# Designing an antibody against regulator of ribonuclease activity B

The target is regulator of ribonuclease activity B from *Humibacillus xanthopallidus*, whose residues carry no prefix: MDAEHLLVFPDREAAELVAEQLEAAGLEGVRVVREALAGEDDSEAHEWAVHVRTPDEPAYAVEFLAIAERHDGWYDPHPHG

The starting antibody Fv has heavy (H:) and light (L:) chains, each numbered sequentially: VH: EVQLVESGGGLVRPGRSLRLSCTVSGFDLSSSAISWVRQAPGKGLEWISFIRSKRYGGTKEYAASVKGRFTISRDDSKNIAYLQMNSLKTEDTAVYYCTRGAKLRIFGLKMMFFDVWGQGTTVTVSS VL: DIQMTQSPSSLSASVGDRVTITCRTSQDINIRIAWYQQKPGKAPKLLIFDNKYLMTGVPSRFSGSGSGTVFTLTISSLQPEDFAAYYCQQMFPSRLTFGQGTRLEIK

Backbone model:
């Protein structure tokens, strides 16, 4: 069963760069979406989310956390709750 | 390789000031939240402060124990973060670590934890 | 701020034992917890975030569990290199707190 992951960035350039890297690595379901953030203490009204689908293996969470960190992003291992 | 190196610790008298530096390498400081965590001799870990990246407003958070006395700051062009410690007290005696915050959202709520730590710098506040 | 209380404060155990360290929180934090190991004279090292995500290089004998206000770190078969202090940590909303720590000593 596949897992859905979300990597969220403060600007489009970071999100597109990460999406290109994930696509080049052969990952599926990669897409960039502009997201509105509600109720957060950030000064930005929107962030940029990279969606990606993988096999459901915990090692991906550590990898995606590192990728998000490198580009000033947030990682969400549970985008659907 | 990712490194954080603290400097500026030493022996100071109560009421005086000291500025700690955290020099980062192997990553771009401008893309990170940086925290300070301290550990008094024989005691546990105490989070002190963090500063968000400029993209997230450069805003700062402080533990109640230091708010009003300590100021965190960053100079992204130099890859250095700072902790300015004023009105030092004997209870501020500790090893001070700078740390990089990894950022997570779980069910819409923020979480930060510290994936990279410096070696620490010792501050001793004594008469 | 959310208070975090670890138990026990110190623990003696033998190699091969199963060890459990508990962290209790003053408020529900769902699964938003991190666990750290600190060996004497060293900086802390992140072990686990959100119960099940072991950092690279962390042995599989380490596991986390819990939800809400009670969380455990388990070492399934204690090894000599596991002699250390252990800390839990949370964030809410923008402030962070650690548990007071658990010292794990080898008998």
């Amino acid at each position: 069963m596949d897992a859905e992951h979300l990597l969220v960035f403060p600007d489009r350039e970071a999100a597109e760069l990460v999406a290109e890297q994930l696509e080049a690595a052969g990952l599926e379901g990669v897409r960039v979406v502009r997201e509105a953030l509600a109720g957060e203490d950030d000064s930005e009204a929107h962030e940029w989310a990279v969606h990606v689908r993988t096999p459901d293996e915990p090692a991906y969470a550590v990898e995606f956390l590192a990728i998000a960190e490198r580009h000033d992003g947030w990682y969400d291992p549970h985008p659907h709750g | 390789e990712v490194q954080l190196v603290e400097s500026g610790g030493g022996l100071v008298r109560p009421g005086r000031s000291l500025r700690l530096s955290c020099t980062v390498s192997g990553f771009d400081l401008s893309s990170s939240a940086i925290s300070w965590v301290r550990q008094a001799p024989g005691k546990g870990l105490e989070w002190i402060s963090f500063i968000r990246s400029k993209r997230y407003g450069g805003t700062k958070e402080y533990a109640a124990s230091v708010k009003g006395r300590f100021t965190i700051s960053r100079d992204d062009s130099k890859n250095i973060a700072y902790l300015q410690m004023n009105s030092l007290k004997t209870e501020d005696t500790a090893v001070y670590y700078c740390t990089r915050g990894a950022k997570l959202r779980i069910f819409g709520l923020k979480m930060m934890f510290f994936d990279v730590w410096g070696q620490g710098t010792t501050v001793t506040v004594s008469s | 701020d959310i208070q975090m209380t670890q138990s026990p404060s110190s623990l003696s155990a033998s190699v091969g034992d199963r060890v459990t360290i508990t962290c209790r929180t003053s408020q529900d934090i769902n699964i938003r917890i991190a666990w750290y190991q600190q060996k004497p004279g060293k900086a802390p090292k992140l072990l686990i975030f959100d119960n099940k995500y072991l950092m690279t290089g962390v042995p599989s004998r380490f596991s986390g569990s819990g939800s809400g206000t009670v969380f455990t770190l388990t070492i399934s078969s204690l090894q000599p290199e596991d002699f250390a202090a252990y800390y839990c940590q949370q964030m809410f909303p923008s402030r962070l707190t650690f548990g007071q720590g658990t010292r794990l000593e080898i008998k």

All structures and binding effects here were computed, not measured.

## Candidate 1: H:S31L and H:A102P

Scored against the target, the variant with H:S31L and H:A102P showed a loss in predicted affinity. In CDR-H1, leucine lay against D72 as serine had. In CDR-H3, proline kept alanine's contact with L65 but no longer reached E69. Elsewhere, H:S53 lost its hydrogen bond to D72 and H:Y56 slipped off P10. Proline restricts the backbone and may have shifted the loop, though either mutation could have contributed.

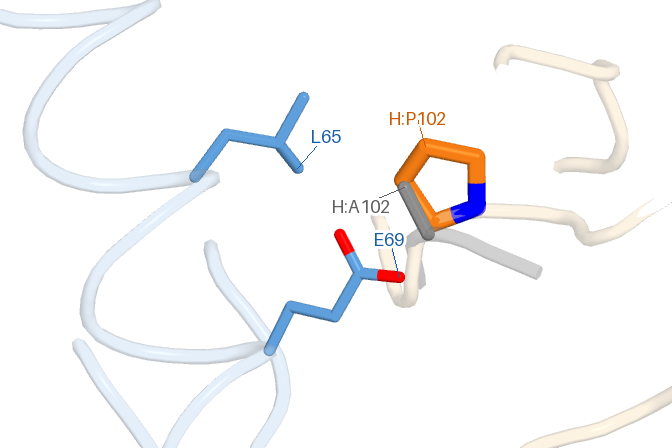
H:A102P beside L65 and E69, with the old side chain in gray, the new one in orange and target residues in blue. Throughout, dashed lines are the polar contacts of just the one model drawn; some don't hold up in repeat predictions, and the text doesn't count them.

## Candidate 2: H:Y56F and L:I31R

Engineered into the incumbent, H:Y56F and L:I31R greatly loosened predicted binding, leaving no reliable pose. In CDR-H2, H:Y56 had rested against P10, D72 and W74 while hydrogen bonding to E47, W74 and the D72 backbone. Phenylalanine lacks the hydroxyl that supports such bonds, a plausible cause. However, the charge added in CDR-L1, where L:I31 had only grazed H78, could also have mattered.

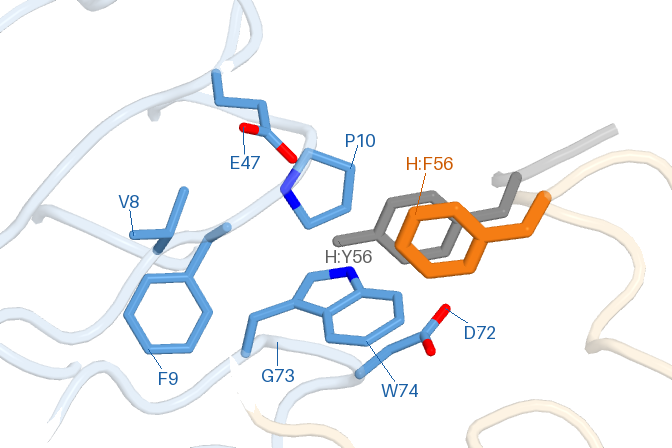
H:Y56F among target residues including P10, E47, D72 and W74.

## Candidate 3: H:R55N

When H:R55N was introduced, predicted binding improved. The CDR-H2 arginine had touched P10 and D72 and formed salt bridges with D11 and D72. Asparagine gave up the salt bridges, stayed against P10 and hydrogen bonded to D72. A compact amide may fit here at less cost than a long, flexible side chain, even beside acidic residues. This variant became the incumbent.

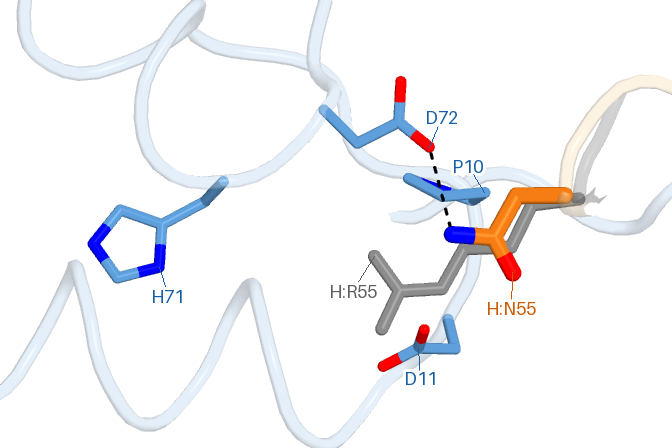
H:R55N with P10, D11, H71 and D72.

## Candidate 4: H:R100K and H:L104P

With H:R100K and H:L104P, both in CDR-H3, the modelled engagement with the target faded sharply, and no trustworthy pose emerged. H:R100 had formed a salt bridge with E69, and H:L104 had nestled against L65, Y75 and P77. Its neighbors H:K103 and H:R105 paired backbone to backbone with Y75, so proline may have distorted that stretch while removing hydrophobic bulk. This pair alone could not establish that.

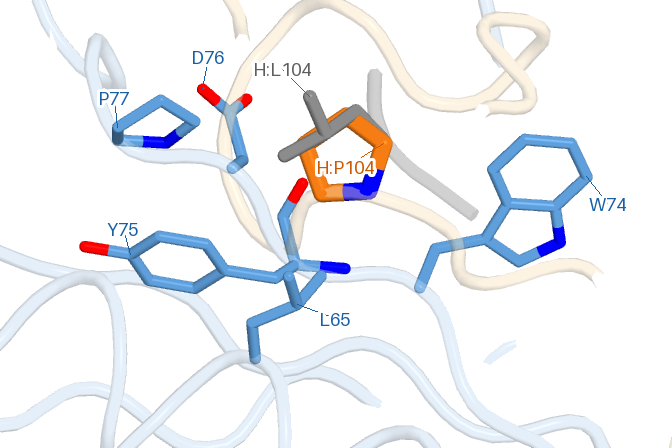
H:L104P laid onto the earlier design's pose, near L65, Y75 and P77.

## Candidate 5: L:D50Y

Applied to the incumbent, L:D50Y was predicted to strongly disfavor binding. The CDR-L2 aspartate had merely brushed P77, whereas tyrosine pressed against P77 and H78. L:Y53 gained a hydrogen bond to H78 and H:R105 a salt bridge with E35, but H:F107 lost its hold on H78. The new ring may have disturbed how CDR-H3 met this target loop, although the contacts hardly explain so large a drop.

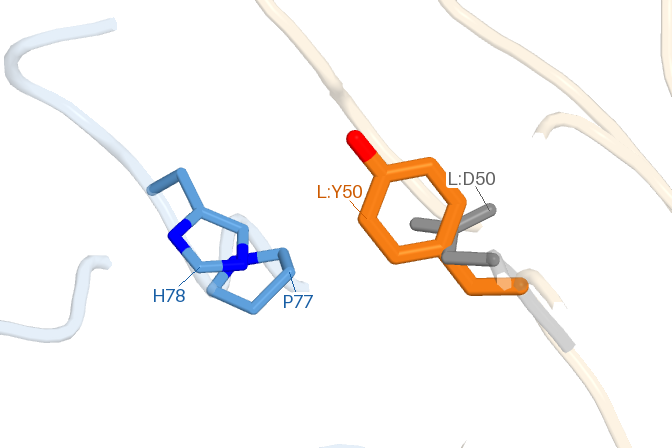
L:D50Y next to P77 and H78.

## Candidate 6: H:A102R and H:I106L

The verdict on H:A102R with H:I106L was a large predicted loss. Alanine had touched only L65 in the incumbent, while arginine reached L65 and E69 and hydrogen bonded to the L65 backbone. Leucine kept isoleucine's contact with P77. Salt bridges were reshuffled, with H:R100 losing E69, and H:F107 left H78. A long, charged side chain may sit poorly against the greasy L65, but neither mutation was tested alone.

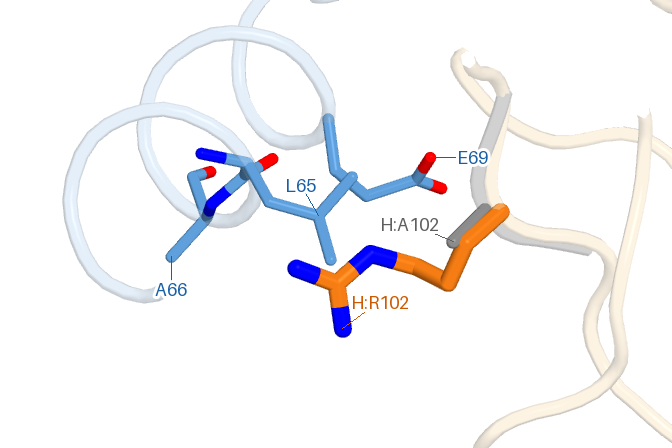
H:A102R alongside L65, A66 and E69.

## Candidate 7: H:R100K and H:G108S

The variant combining H:R100K and H:G108S lost predicted affinity. Lysine preserved the salt bridge with E69 but not arginine's close packing. Further along CDR-H3, glycine had skimmed G39, and serine skimmed A38 instead. Despite new polar contacts elsewhere, H:I106 came off P77 and H:F107 off H78, perhaps because the loop needed glycine's flexibility. Since H:R100K allowed a pose here, H:L104P became the likelier culprit in candidate 4.

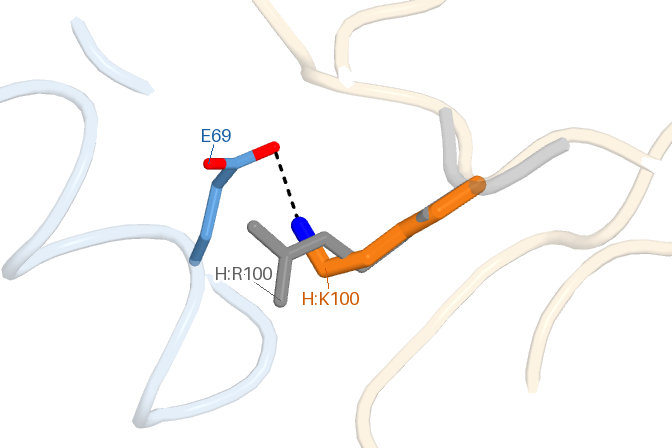
H:R100K facing E69.

## Candidate 8: H:R52F and H:M112L

Built into the incumbent, H:R52F and H:M112L tightened predicted binding. The CDR-H2 arginine had made no lasting target contact, but phenylalanine settled against W74, a natural partner for an aromatic ring. Neither methionine nor leucine at H:112 in CDR-H3 steadily touched the target. L:D50 also gained a hydrogen bond to H78, while H:I106 left P77. The new ring is the most direct explanation, though it was not isolated. Both mutations were carried forward.

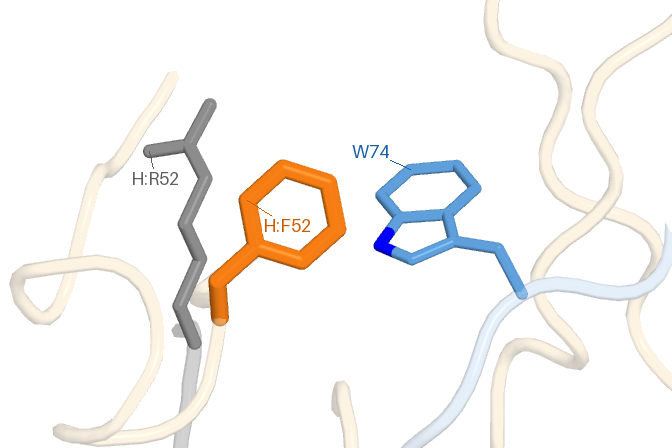
H:R52F beside W74.

## Candidate 9: L:D50I

When L:D50I was introduced, predicted binding weakened. Isoleucine traded aspartate's hydrogen bond with H78 for packing against P77. Across the interface, H:R100 let go of E69, and H:A102 moved from L65 to E69. Together with the tyrosine result, this suggested that L:50 suits a small polar side chain better than a hydrophobic one.

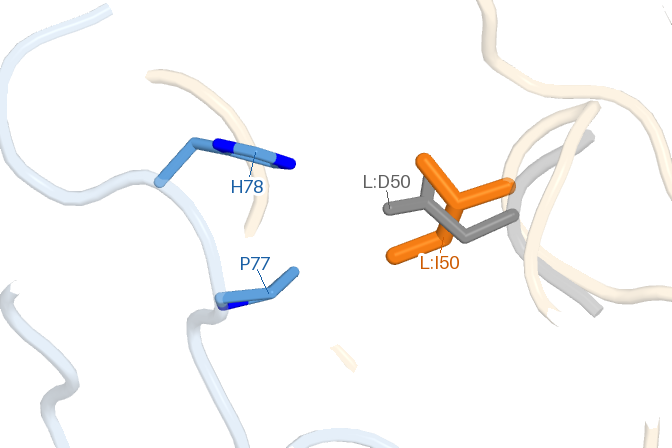
L:D50I near P77 and H78.

## Candidate 10: H:Y56R and H:I106D

With H:Y56R and H:I106D, the computed engagement with the target declined. Arginine kept tyrosine's W74 packing and its bond to the D72 backbone, and added salt bridges with E47 and D72. It lost the P10 contact and the hydrogen bond to W74, while H:N55 lost its bond to D72. At H:106, where isoleucine had only grazed H78, aspartate hydrogen bonded to it but sat close to the like-charged D76. Either the missing ring or that repulsion could have outweighed the gains.

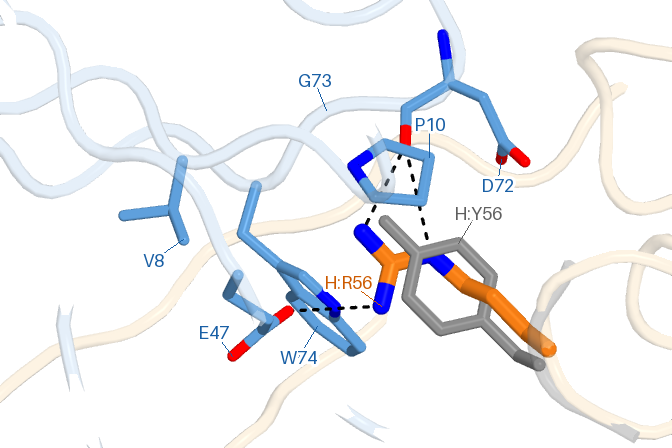
H:Y56R surrounded by target residues including P10, E47, D72 and W74.

## Candidate 11: H:S31Y and H:F107S

Applied together, H:S31Y and H:F107S were roughly neutral for predicted binding, so the incumbent stayed. Tyrosine lay against D72 as serine had. In CDR-H3, phenylalanine had covered H78 and G81, whereas serine barely reached D76 and G81. H:R100 also lost E69. Either these contacts mattered little or the tyrosine made up for them. The former would weaken the case for blaming earlier losses on H:F107 leaving H78.

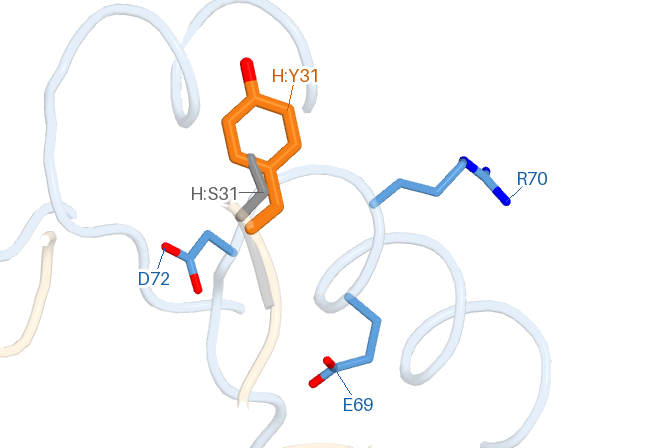
H:S31Y with E69, R70 and D72.

## Candidate 12: H:N55H and H:G101K

For H:N55H with H:G101K, the computed verdict was a heavy loss. Histidine stayed on P10 but dropped asparagine's hydrogen bond to D72. Lysine in CDR-H3 only brushed E69, like the glycine before it, and formed no salt bridge. H:R100 stopped packing against E69 and H:R105 against W74. The missing hydrogen bond and a loop strained by losing glycine are both plausible causes.

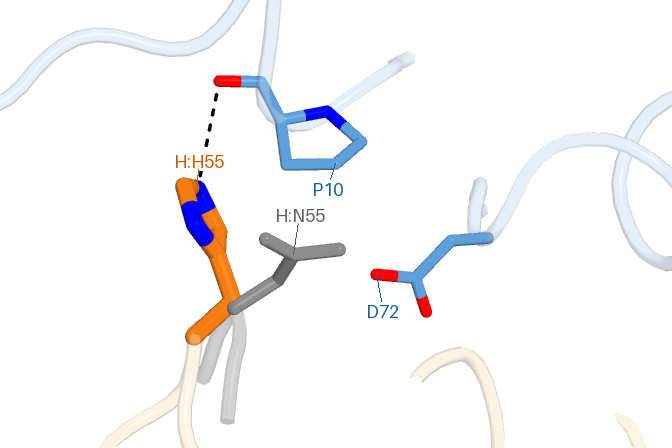
H:N55H beside P10 and D72.

## Candidate 13: H:K103D

Scored against the target, H:K103D showed a steep fall in predicted affinity and gave no dependable pose. This CDR-H3 lysine had formed a salt bridge with D72, laid its side chain against W74 and paired its backbone with Y75. Aspartate is much shorter and brings negative charge to an acidic patch, so it probably spoiled both the packing and the charge pairing. As a lone mutation, it marked H:K103 as a likely anchor.

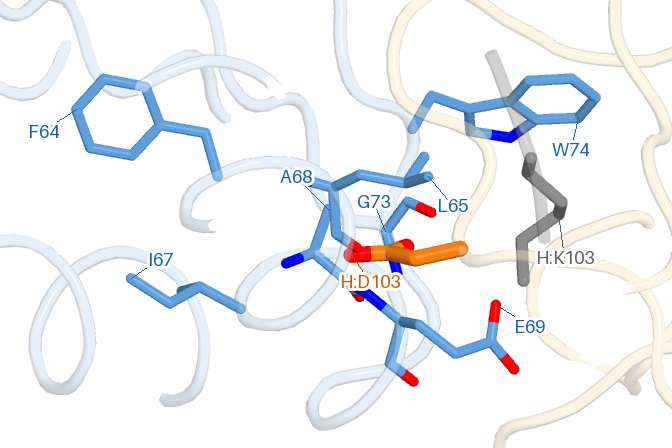
H:K103D laid onto the earlier design's pose, near A68, E69, G73 and W74.

## Candidate 14: H:S31K and H:R100E

Engineered into the incumbent, H:S31K and H:R100E roughly preserved predicted binding and were not adopted. Lysine touched D72 as serine had, without a salt bridge. Glutamate still lay against E69, but like charges now replaced arginine's salt bridge, and H:Y56 lost its hydrogen bond to W74. Unless the lysine compensated, the pairing with E69 contributed little, in contrast to the anchor at H:103.

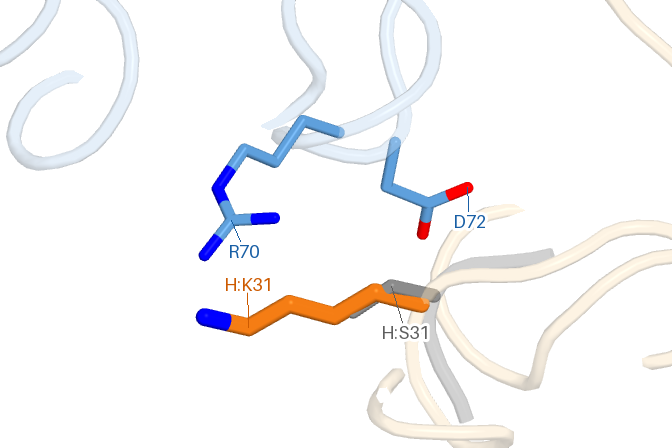
H:S31K next to R70 and D72.

## Candidate 15: H:S31L and H:A102L

When H:S31L and H:A102L were introduced, predicted binding improved. H:L31 kept serine's contact with D72. H:L102 spanned L65 and E69, where alanine had reached only L65, and H:I106 returned to P77. Leucine plausibly covered this helix face without proline's rigidity or arginine's charge. H:S31L had also appeared in candidate 1, which points toward H:102 as the difference, though the backgrounds were not identical. Both mutations entered the incumbent.

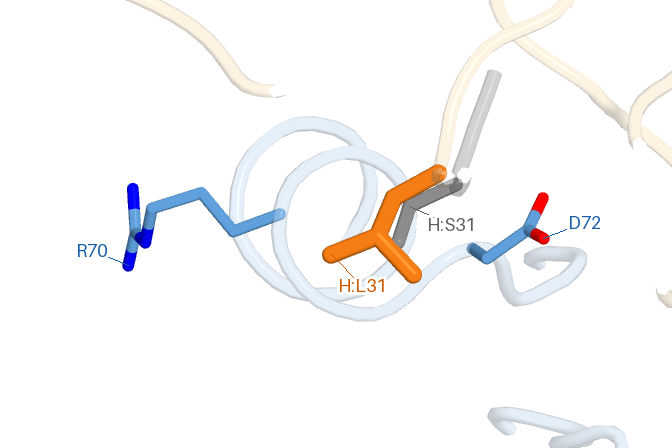
H:S31L near R70 and D72.

## Candidate 16: H:N55L and L:M55Q

With H:N55L and L:M55Q, the modelled engagement with the target faded. Leucine touched P10 and D72 but could not supply asparagine's hydrogen bond, and H:I106 slid off P77. In CDR-L2, glutamine only grazed V62, as methionine had. Histidine at H:55 had lost the same hydrogen bond, so that bond probably mattered, although both variants carried a second mutation.

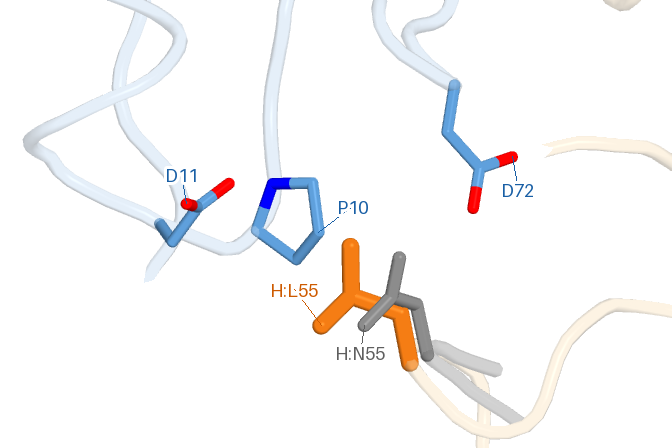
H:N55L with P10, D11 and D72.

## What this target wants from a binder

The best design was candidate 15, carrying H:S31L, H:R52F, H:R55N, H:A102L and H:M112L. It had a confidently modelled interface and was predicted to bind far better than the start.

Its sequences were: VH: EVQLVESGGGLVRPGRSLRLSCTVSGFDLSLSAISWVRQAPGKGLEWISFIFSKNYGGTKEYAASVKGRFTISRDDSKNIAYLQMNSLKTEDTAVYYCTRGLKLRIFGLKMLFFDVWGQGTTVTVSS VL: DIQMTQSPSSLSASVGDRVTITCRTSQDINIRIAWYQQKPGKAPKLLIFDNKYLMTGVPSRFSGSGSGTVFTLTISSLQPEDFAAYYCQQMFPSRLTFGQGTRLEIK

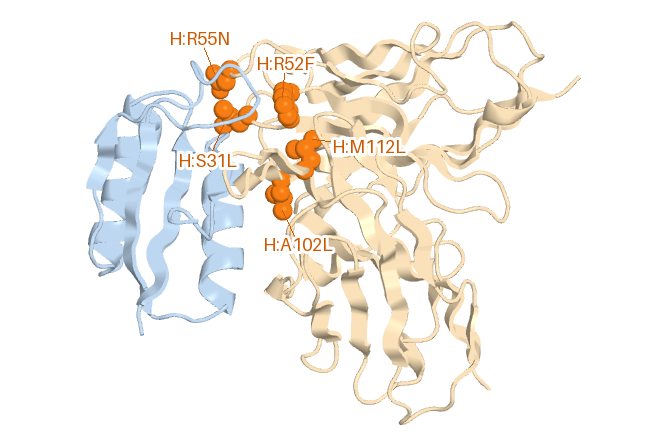
The final complex, with the target in pale blue, the binder in pale orange and side chains that differ from the start as orange spheres.

The predictions favor a grip centered on D72, W74 and Y75. CDR-H3 supplies it through a long, positive side chain at H:103, hydrophobic bulk at H:104, and backbone pairing of H:K103 and H:R105 with Y75. From CDR-H2, they favor an aromatic ring at H:52 against W74, a compact amide at H:55 bonding to D72, and tyrosine at H:56 for both packing and hydrogen bonds.

Around that center, they favor leucine at H:102 against L65 and a small polar residue at L:50 near H78. L:F49 and L:Y53 also rested on the target around A61, but were never varied. H:31, H:100 and H:107 appeared more forgiving, though only in paired mutations.

The clearest things to avoid are negative charge at H:103 and hydrophobic bulk at L:50. More tentatively, the predictions disfavor proline at H:102 or H:104, arginine at H:102, an acid at H:106 beside D76, and replacing the glycines at H:101 and H:108. Acidic as this target is, extra salt bridges did not reliably help, and the predicted gains came with well-placed, uncharged side chains.